# Fitting a helical minibinder to the β-strands of a YadA-like protein

A surface made of β-strands poses an awkward chemical problem for a helix. It usually offers few deep pockets, so side chains have to match shallow contours, and any polar group they bury needs a replacement for the water it loses. The strands here belong to a YadA-like family protein from Serratia symbiotica, and the binder is a helical design of 71 residues.

Target sequence: MARRDGDAATLKSANDYTNWRVDALNIDTADTLRQSQTYTDTRANEARYYTDSKFSQLNTRIERAEKRLHAGIAGVAAMASIPYVASNRFSYGVAVGNYQSANALAGGIQYKTSPNTTIRLNVSLDSSHNAALAVGVGGGW

Starting binder: DDSDDSERLALIIIIITIRLAKAGLEKEGASPETLKLFEDLADKAEDALKDESSIDDAIEAAIKIVQAVKQ

Here is the predicted structure of the unmutated complex.
């Protein structure tokens, strides 16, 4: 019948259009997912690279700080070891210090401003190229 | 730079102290070998002040003095 053929052709056209629309949405959805996955992977890789770079920088800074602390301790040890001559009005000295793998050179002067009062100036320079300065006053009776 | 100025000041004071020590030892009749060790130390510290060498060379020279006294 012509009306049955027209109805069947109309239904087929509607189904074909619907299927085409569904296929287009699936393709667009897959492209969107692919773009999102690529973006996420790129961001994750950038974050990993950034984190690894910062971790490496922090490790280097910690190691450098540790070496500087060891060197500072060597400097204090050197200044503490200067063998001043207590009987003289003016005395001076040099010393070396070591702590772990760090070394330091110290020098200083000591002066009795009176029989009962002494001033002291110490300096050091260590293997990490840091300087320290110390001033002291002492007295007794 | 404040750090660089502090290093230079410390080196100057250390050099002066080394030269005072050498002069005192010379007055006391110290051996030429001892005086040479102190002169070498002063030279190494002065080289470090001029940025011609590392302070490590001066530290090594000072260790040699300690070793010589220990003997």
């Amino acid at each position: 019948m012509a009306r049955r053929d027209g109805d069947a052709a109309t239904l087929k056209s509607a189904n074909d259009y619907t299927n085409w629309r569904v296929d287009a949405l699936n393709i667009d959805t897959a492209d969107t997912l692919r773009q999102s996955q690529t973006y996420t992977d790129t961001r994750a890789n950038e974050a990993r690279y950034y984190t690894d770079s910062k971790f490496s920088q922090l490790n280097t800074r910690i190691e450098r700080a540790e070496k500087r602390l060891h060197a500072g301790i060597a400097g204090v040890a050197a200044m503490a070891s200067i063998p001043y001559v207590a009987s003289n009005r003016f005395s001076y000295g040099v010393a070396v210090g070591n702590y772990q793998s760090a070394n330091a050179l110290a020098g200083g002067i000591q002066y009795k401003t009176s029989p009962n009062t002494t001033i002291r100036l110490n300096v050091s320079l260590d293997s990490s190229h840091n300087a320290a300065l110390a001033v002291g006053v002492g007295g007794g009776w | 730079d404040d750090s660089d100025d502090s290093e230079r000041l410390a080196l100057i004071i250390i050099i002066i102290t080394i030269r005072l020590a050498k002069a005192g030892l010379e007055k006391e009749g110290a051996s030429p070998e001892t005086l040479k060790l102190f002169e070498d130390l002063a030279d190494k510290a002065e080289d470090a002040l001029k940025d011609e060498s590392s302070i490590d060379d001066a530290i090594e020279a000072a260790i040699k003095i300690v070793q010589a006294v220990k003997q």

All structures here are predicted, and each verdict on binding is computed from them rather than measured. Every mutant is made from, and compared with, the best design up to that point, which I call the parent sequence.

## Alanine 10 to arginine

Changing alanine 10 to arginine in the binder's first helix weakens the modelled interaction. A methyl group gives way to a long, charged side chain, but neither the starting design nor the mutant docks convincingly, so contacts cannot explain the loss. The substitution is dropped.

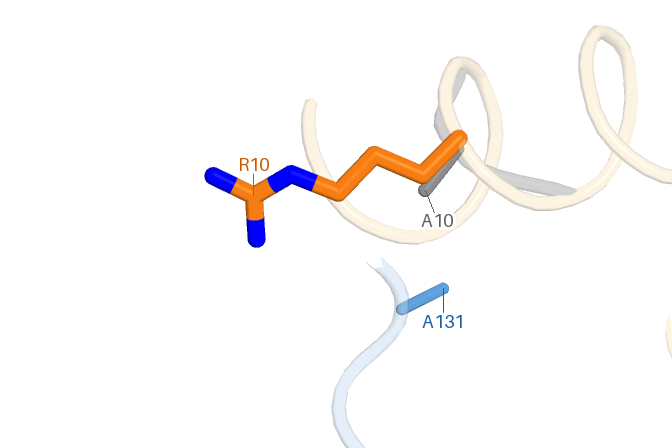
Alanine 10 to arginine near target Ala131, with the old binder overlaid on the new pose, the old side chain gray, the new one orange and target residues blue. Each close-up shows one of several predicted models, with close polar atoms joined by dashes; the text goes by what most predictions agree on, which may be fewer bonds.

## Glycine 24 to asparagine

With glycine 24 to asparagine, the modelled interaction stays about the same. Asparagine adds a polar amide to helix 1, but the binder's placement remains too uncertain to assign it a partner. The parent sequence stays.

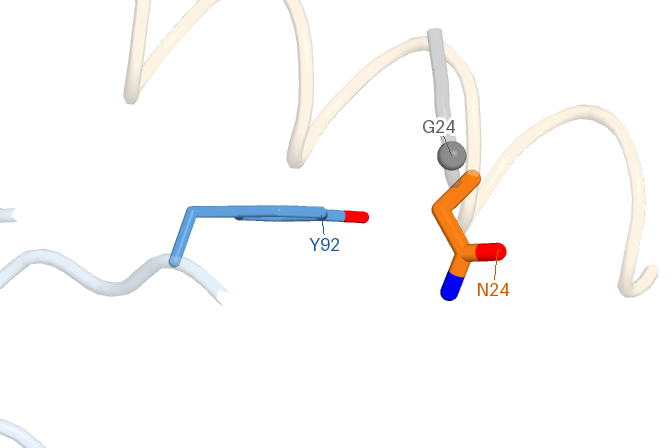
Glycine 24 to asparagine, shown with target Tyr92.

## Isoleucine 55 to glutamate

The modelled interaction gets weaker when helix 3 takes isoleucine 55 to glutamate. Trading a hydrocarbon for a negative charge may remove useful packing surface, though there is no dependable pose to check that against. This mutant is discarded.

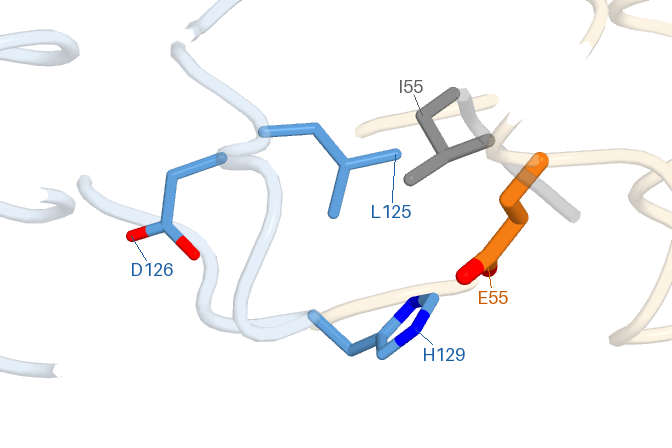
Isoleucine 55 to glutamate, with target Leu125, Asp126 and His129.

## Leucine 11 to phenylalanine, isoleucine 13 to lysine, leucine 20 to phenylalanine

Together, leucine 11 to phenylalanine, isoleucine 13 to lysine and leucine 20 to phenylalanine make the modelled interaction weaker. Helix 1 gains two rings and a positive charge, still without a reliable binding mode. No single substitution can be blamed, and none is kept.

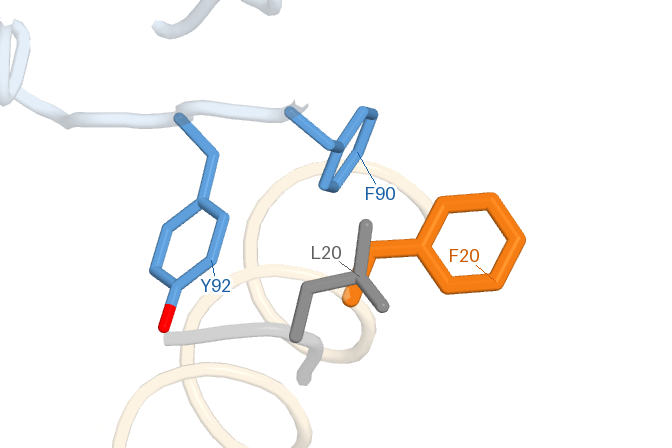
Leucine 20 to phenylalanine, with target Phe90 and Tyr92.

## Leucine 11 to isoleucine, threonine 17 to alanine, isoleucine 63 to threonine

Combining leucine 11 to isoleucine, threonine 17 to alanine and isoleucine 63 to threonine also weakens the modelled interaction. The first moves a branch point and the other two shrink side chains. With docking uncertain on both sides of the comparison, the cause stays open, and the starting design remains the parent sequence.

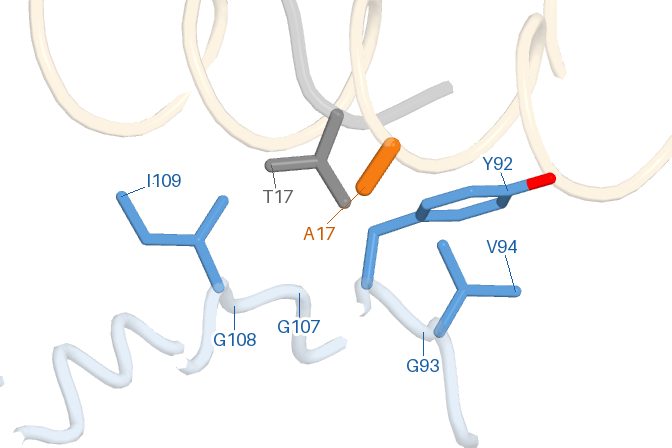
Threonine 17 to alanine, with target Tyr92, Gly93, Val94, Gly107, Gly108 and Ile109.

## Glutamate 7 to isoleucine

Glutamate 7 to isoleucine makes the modelled interaction much stronger. The binder now takes up a credible pose, with Ile7 in helix 1 resting against target Leu125. A carboxylate is costly to strip of water beside a leucine, whereas isoleucine benefits from burial, which plausibly helps the helix settle. This mutant becomes the parent sequence.

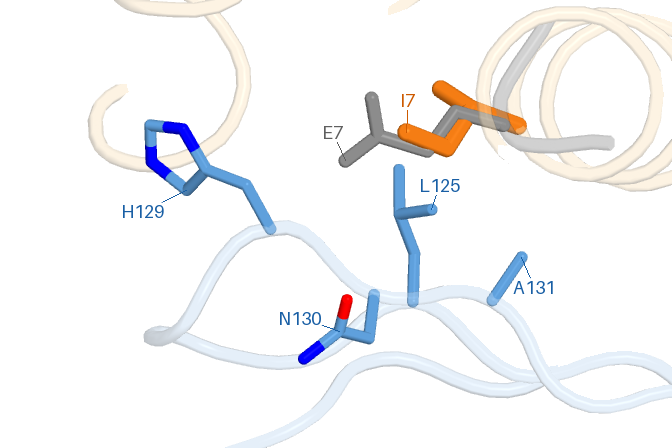
Glutamate 7 to isoleucine, with target Leu125, His129, Asn130 and Ala131.

## Aspartate 56 to serine

Shortening aspartate 56 to serine in helix 3 gives a weaker modelled interaction. Binder Asp56 lies against target His129 and hydrogen bonds to it, while serine only grazes it. The backbone of binder Glu52 picks up a hydrogen bond to that histidine, but apparently cannot make up for the carboxylate. Asp56 stays.

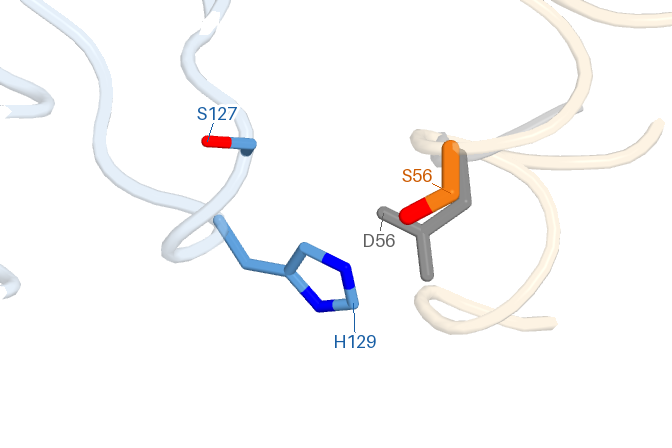
Aspartate 56 to serine, with target Ser127 and His129.

## Serine 3 to asparagine, serine 6 to leucine, threonine 17 to asparagine

With serine 3 to asparagine, serine 6 to leucine and threonine 17 to asparagine, the modelled interaction gets stronger. All three lie in helix 1. Binder Ser3 has no lasting contact, and Asn3 merely brushes target His129 and Asn130. Leu6 sits firmly against target Ala131, which serine hardly reaches.

Binder Thr17 only skims the target strands around Gly93 and Gly108, whereas Asn17 hydrogen bonds to the backbone of both. Glycine has no side chain to shield its backbone, which probably gives the amide access. Elsewhere, binder Ile14 gains packing with target Ala106, and binder Leu20 loses it with target Phe90.

Leu6 and Asn17 look like the main contributors, but neither is tested alone. All three substitutions enter the parent sequence.

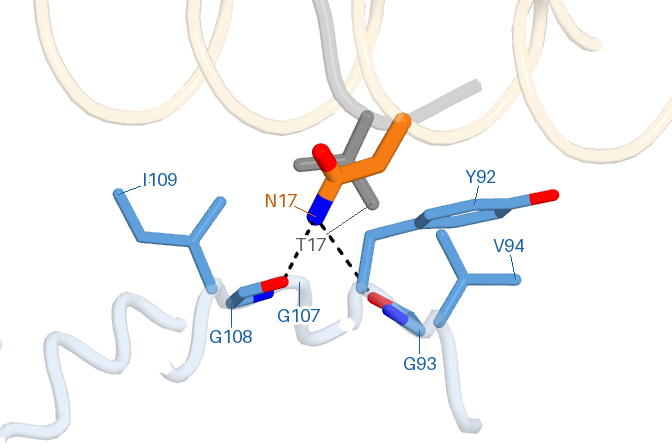
Threonine 17 to asparagine, with target Tyr92, Gly93, Val94, Gly107, Gly108 and Ile109.

## Serine 53 to valine

Serine 53 to valine leaves the modelled interaction far weaker. Serine makes only glancing contact with target His129, and valine has no stable partner, a difference too small to explain the result. Perhaps a β-branched, nonpolar residue disturbs this part of helix 3. The parent sequence keeps Ser53.

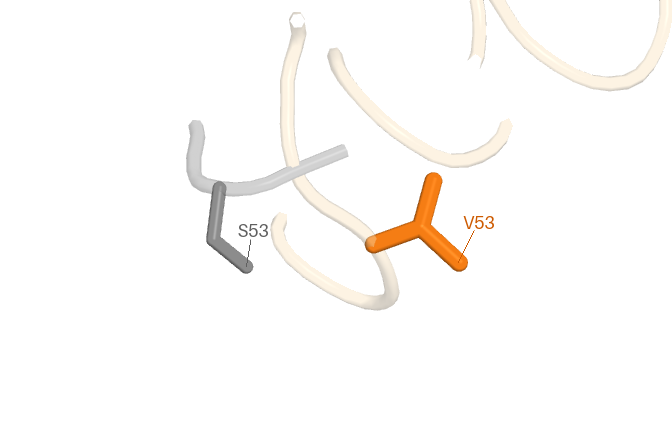
Serine 53 to valine, with the old binder overlaid on the new pose and no target residue near enough to draw.

## Alanine 21 to isoleucine

Enlarging alanine 21 to isoleucine strengthens the modelled interaction. From helix 1, alanine scarcely reaches target Tyr92, while isoleucine packs against it, probably filling spare room beside the ring. Binder Leu6 also gains contact with target Ala132. In exchange, binder Ile14 loses its packing with target Val123, and the backbone of binder Leu20 loses a hydrogen bond to target Tyr92. Ile21 is carried forward.

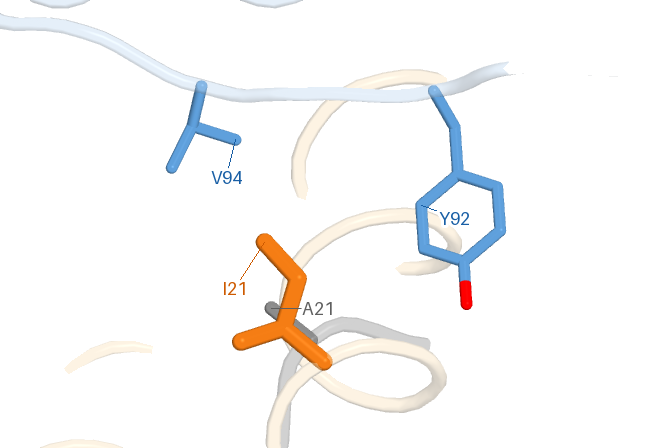
Alanine 21 to isoleucine, with target Tyr92 and Val94.

## Isoleucine 18 to tyrosine, serine 53 to phenylalanine, isoleucine 55 to arginine

The mutant carrying isoleucine 18 to tyrosine, serine 53 to phenylalanine and isoleucine 55 to arginine has a much weaker modelled interaction. Tyr18 in helix 1 engages target Val94 more fully than isoleucine does. In helix 3, however, Phe53 loses serine's faint contact with target His129, and Arg55 only brushes that histidine where Ile55 packs against it.

Binder Asn17 gains packing with target Gly93 and Val94, as does binder Ile59 with target Leu125. Meanwhile, binder Ala10 and Ile14 come away from Leu125, and Ile14 also loses target Ala106. The helices may be seated less well, and the valine result makes position 53 a suspect, but the effects cannot be separated. None is retained.

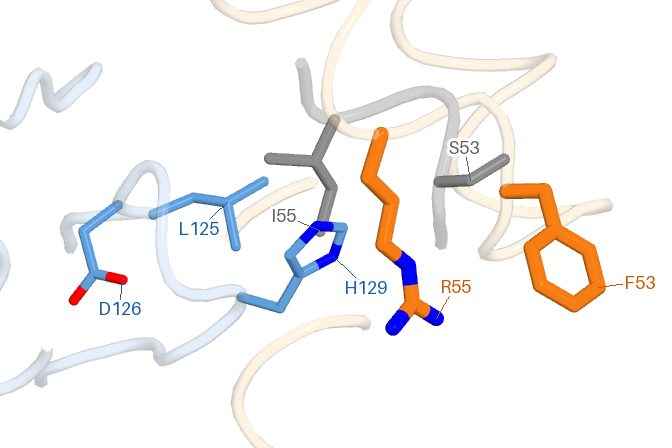
Isoleucine 55 to arginine and serine 53 to phenylalanine, with target Leu125, Asp126 and His129.

## Lysine 36 to arginine

Lysine 36 to arginine leaves the modelled interaction essentially unchanged. This helix 2 position keeps its charge, and neither side chain holds a contact with the target. Binder Ile21 picks up packing with target Val94 to no clear benefit, so the parent sequence stands.

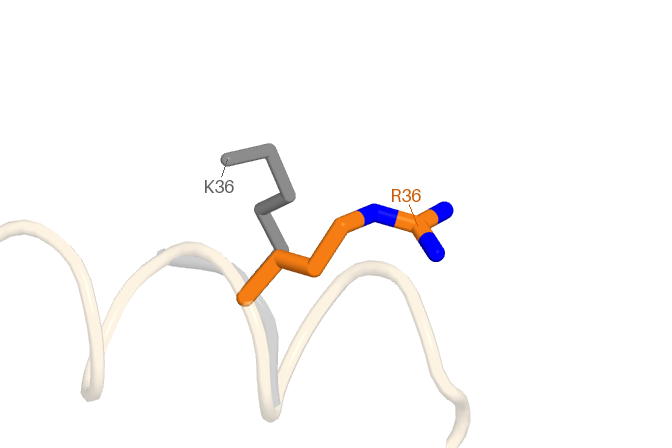
Lysine 36 to arginine, with no target residue within drawing range.

## Isoleucine 7 to glutamate

Reverting isoleucine 7 to glutamate weakens the modelled interaction. Glutamate still lies against target Leu125, presumably through its methylene groups, and binder Ile55 now does too. But binder Ile14 loses that leucine, and binder Asp56 loses both its hydrogen bond and its packing with target His129. A charge here seems to unsettle the surrounding interface even though the local contact survives. Ile7 stays.

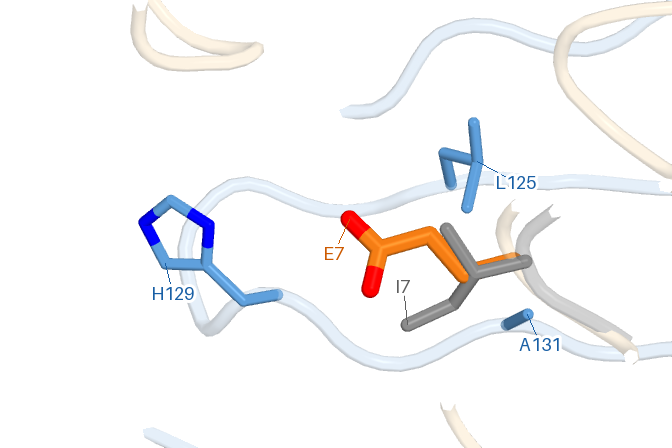
Isoleucine 7 to glutamate, with target Leu125, His129 and Ala131.

## Isoleucine 13 to valine

Trimming isoleucine 13 to valine makes little difference to the modelled interaction. Either side chain reaches from helix 1 to target Val123, so the extra carbon appears dispensable. The parent sequence keeps isoleucine.

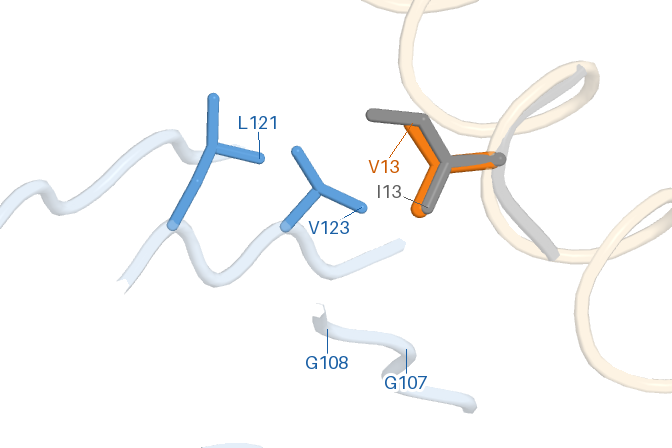
Isoleucine 13 to valine, with target Gly107, Gly108, Leu121 and Val123.

## Glycine 24 to glutamate

After glycine 24 to glutamate, the modelled interaction holds about level. Neither residue engages the target consistently, which may be why this position accepts glutamate as well as asparagine. Binder Asn17 and Ile21 gain packing with target Tyr92 and Val94 respectively, while binder Ile59 loses target Asn103. The substitution is not adopted.

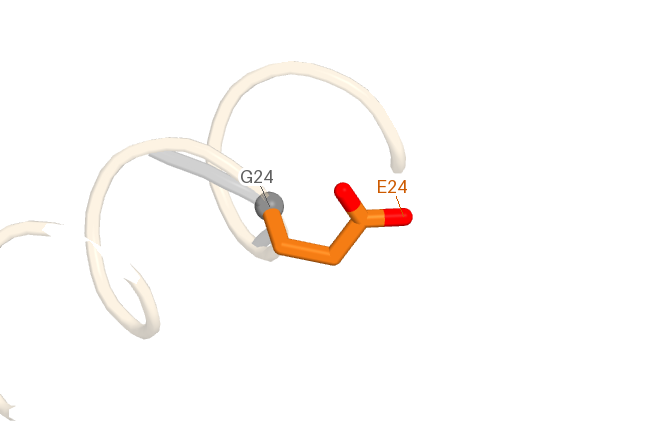
Glycine 24 to glutamate, with no target residue close enough to show.

## Isoleucine 14 to valine, isoleucine 21 to tryptophan, glutamate 52 to leucine

When isoleucine 14 to valine, isoleucine 21 to tryptophan and glutamate 52 to leucine come together, the modelled interaction gets far weaker. Binder Ile14 spans target Leu105, Ala106 and Leu125, but valine keeps only Leu105. Trp21 rests on target Val94 instead of Tyr92, and position 52 in helix 3 only grazes target His129 either way.

Binder Leu6 loses target Ala132, and binder Ile7 loses target Leu125. New hydrogen bonds from binder Asn3 to the target backbone at His129 and Ala131 evidently do not compensate, nor does binder Ile13 meeting target Gly107. Poor size matching along helix 1 is a reasonable explanation, though no substitution is isolated. The mutant is discarded.

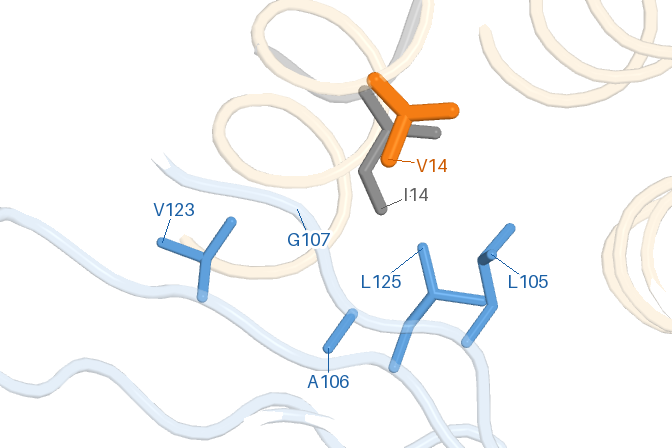
Isoleucine 14 to valine, with target Leu105, Ala106, Gly107, Val123 and Leu125.

## The resulting design

The best design carries serine 3 to asparagine, serine 6 to leucine, glutamate 7 to isoleucine, threonine 17 to asparagine and alanine 21 to isoleucine. Its modelled interaction is far stronger than that of the starting binder, and its interface is predicted with confidence.

Final binder: DDNDDLIRLALIIIIINIRLIKAGLEKEGASPETLKLFEDLADKAEDALKDESSIDDAIEAAIKIVQAVKQ

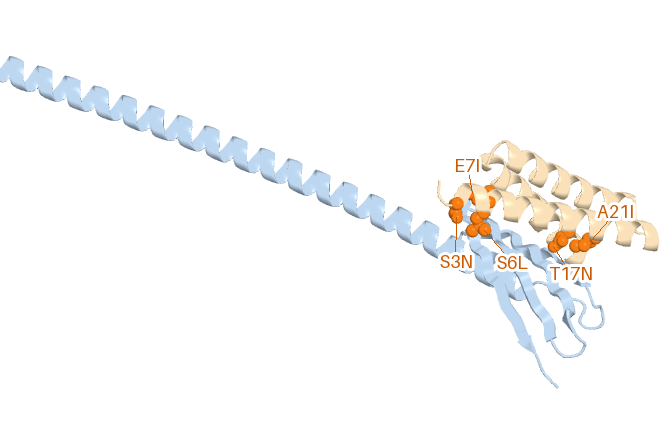
The whole final complex, with the target pale blue, the binder pale orange and side chains that differ from the start as orange spheres.

## What this target wants from a binder

The predictions favor an aliphatic stripe along helix 1. Binder Leu6 covers target Ala131, Ala132 and Leu133, while binder Ile7, Ala10, Leu11 and Ile14 gather around target Leu125. Binder Ala10 and Ile13 meet target Val123, with valine serving about as well at position 13, and binder Leu20 and Ile21 rest on target Tyr92. Isoleucine at positions 7 and 21 has the clearest support from single substitutions. Within the stripe, Asn17 supplies an amide for the backbone of target Gly93 and Gly108.

On helix 3, the models favor hydrophobic Ile55 and hydrogen-bonding Asp56 against target His129. Binder Ile59 and Ile63 lie on target Asn103, with Ile59 also reaching target Asp126 and Ser127.

The predictions argue against glutamate at binder positions 7 and 55, arginine at 10 and serine at 56. They also favor keeping serine at 53 over a larger nonpolar residue, despite its slight contact. Shrinking position 14 or putting tryptophan at 21 looks risky, on combined evidence only, while positions 24 and 36 tolerate the substitutions tried without a predicted gain.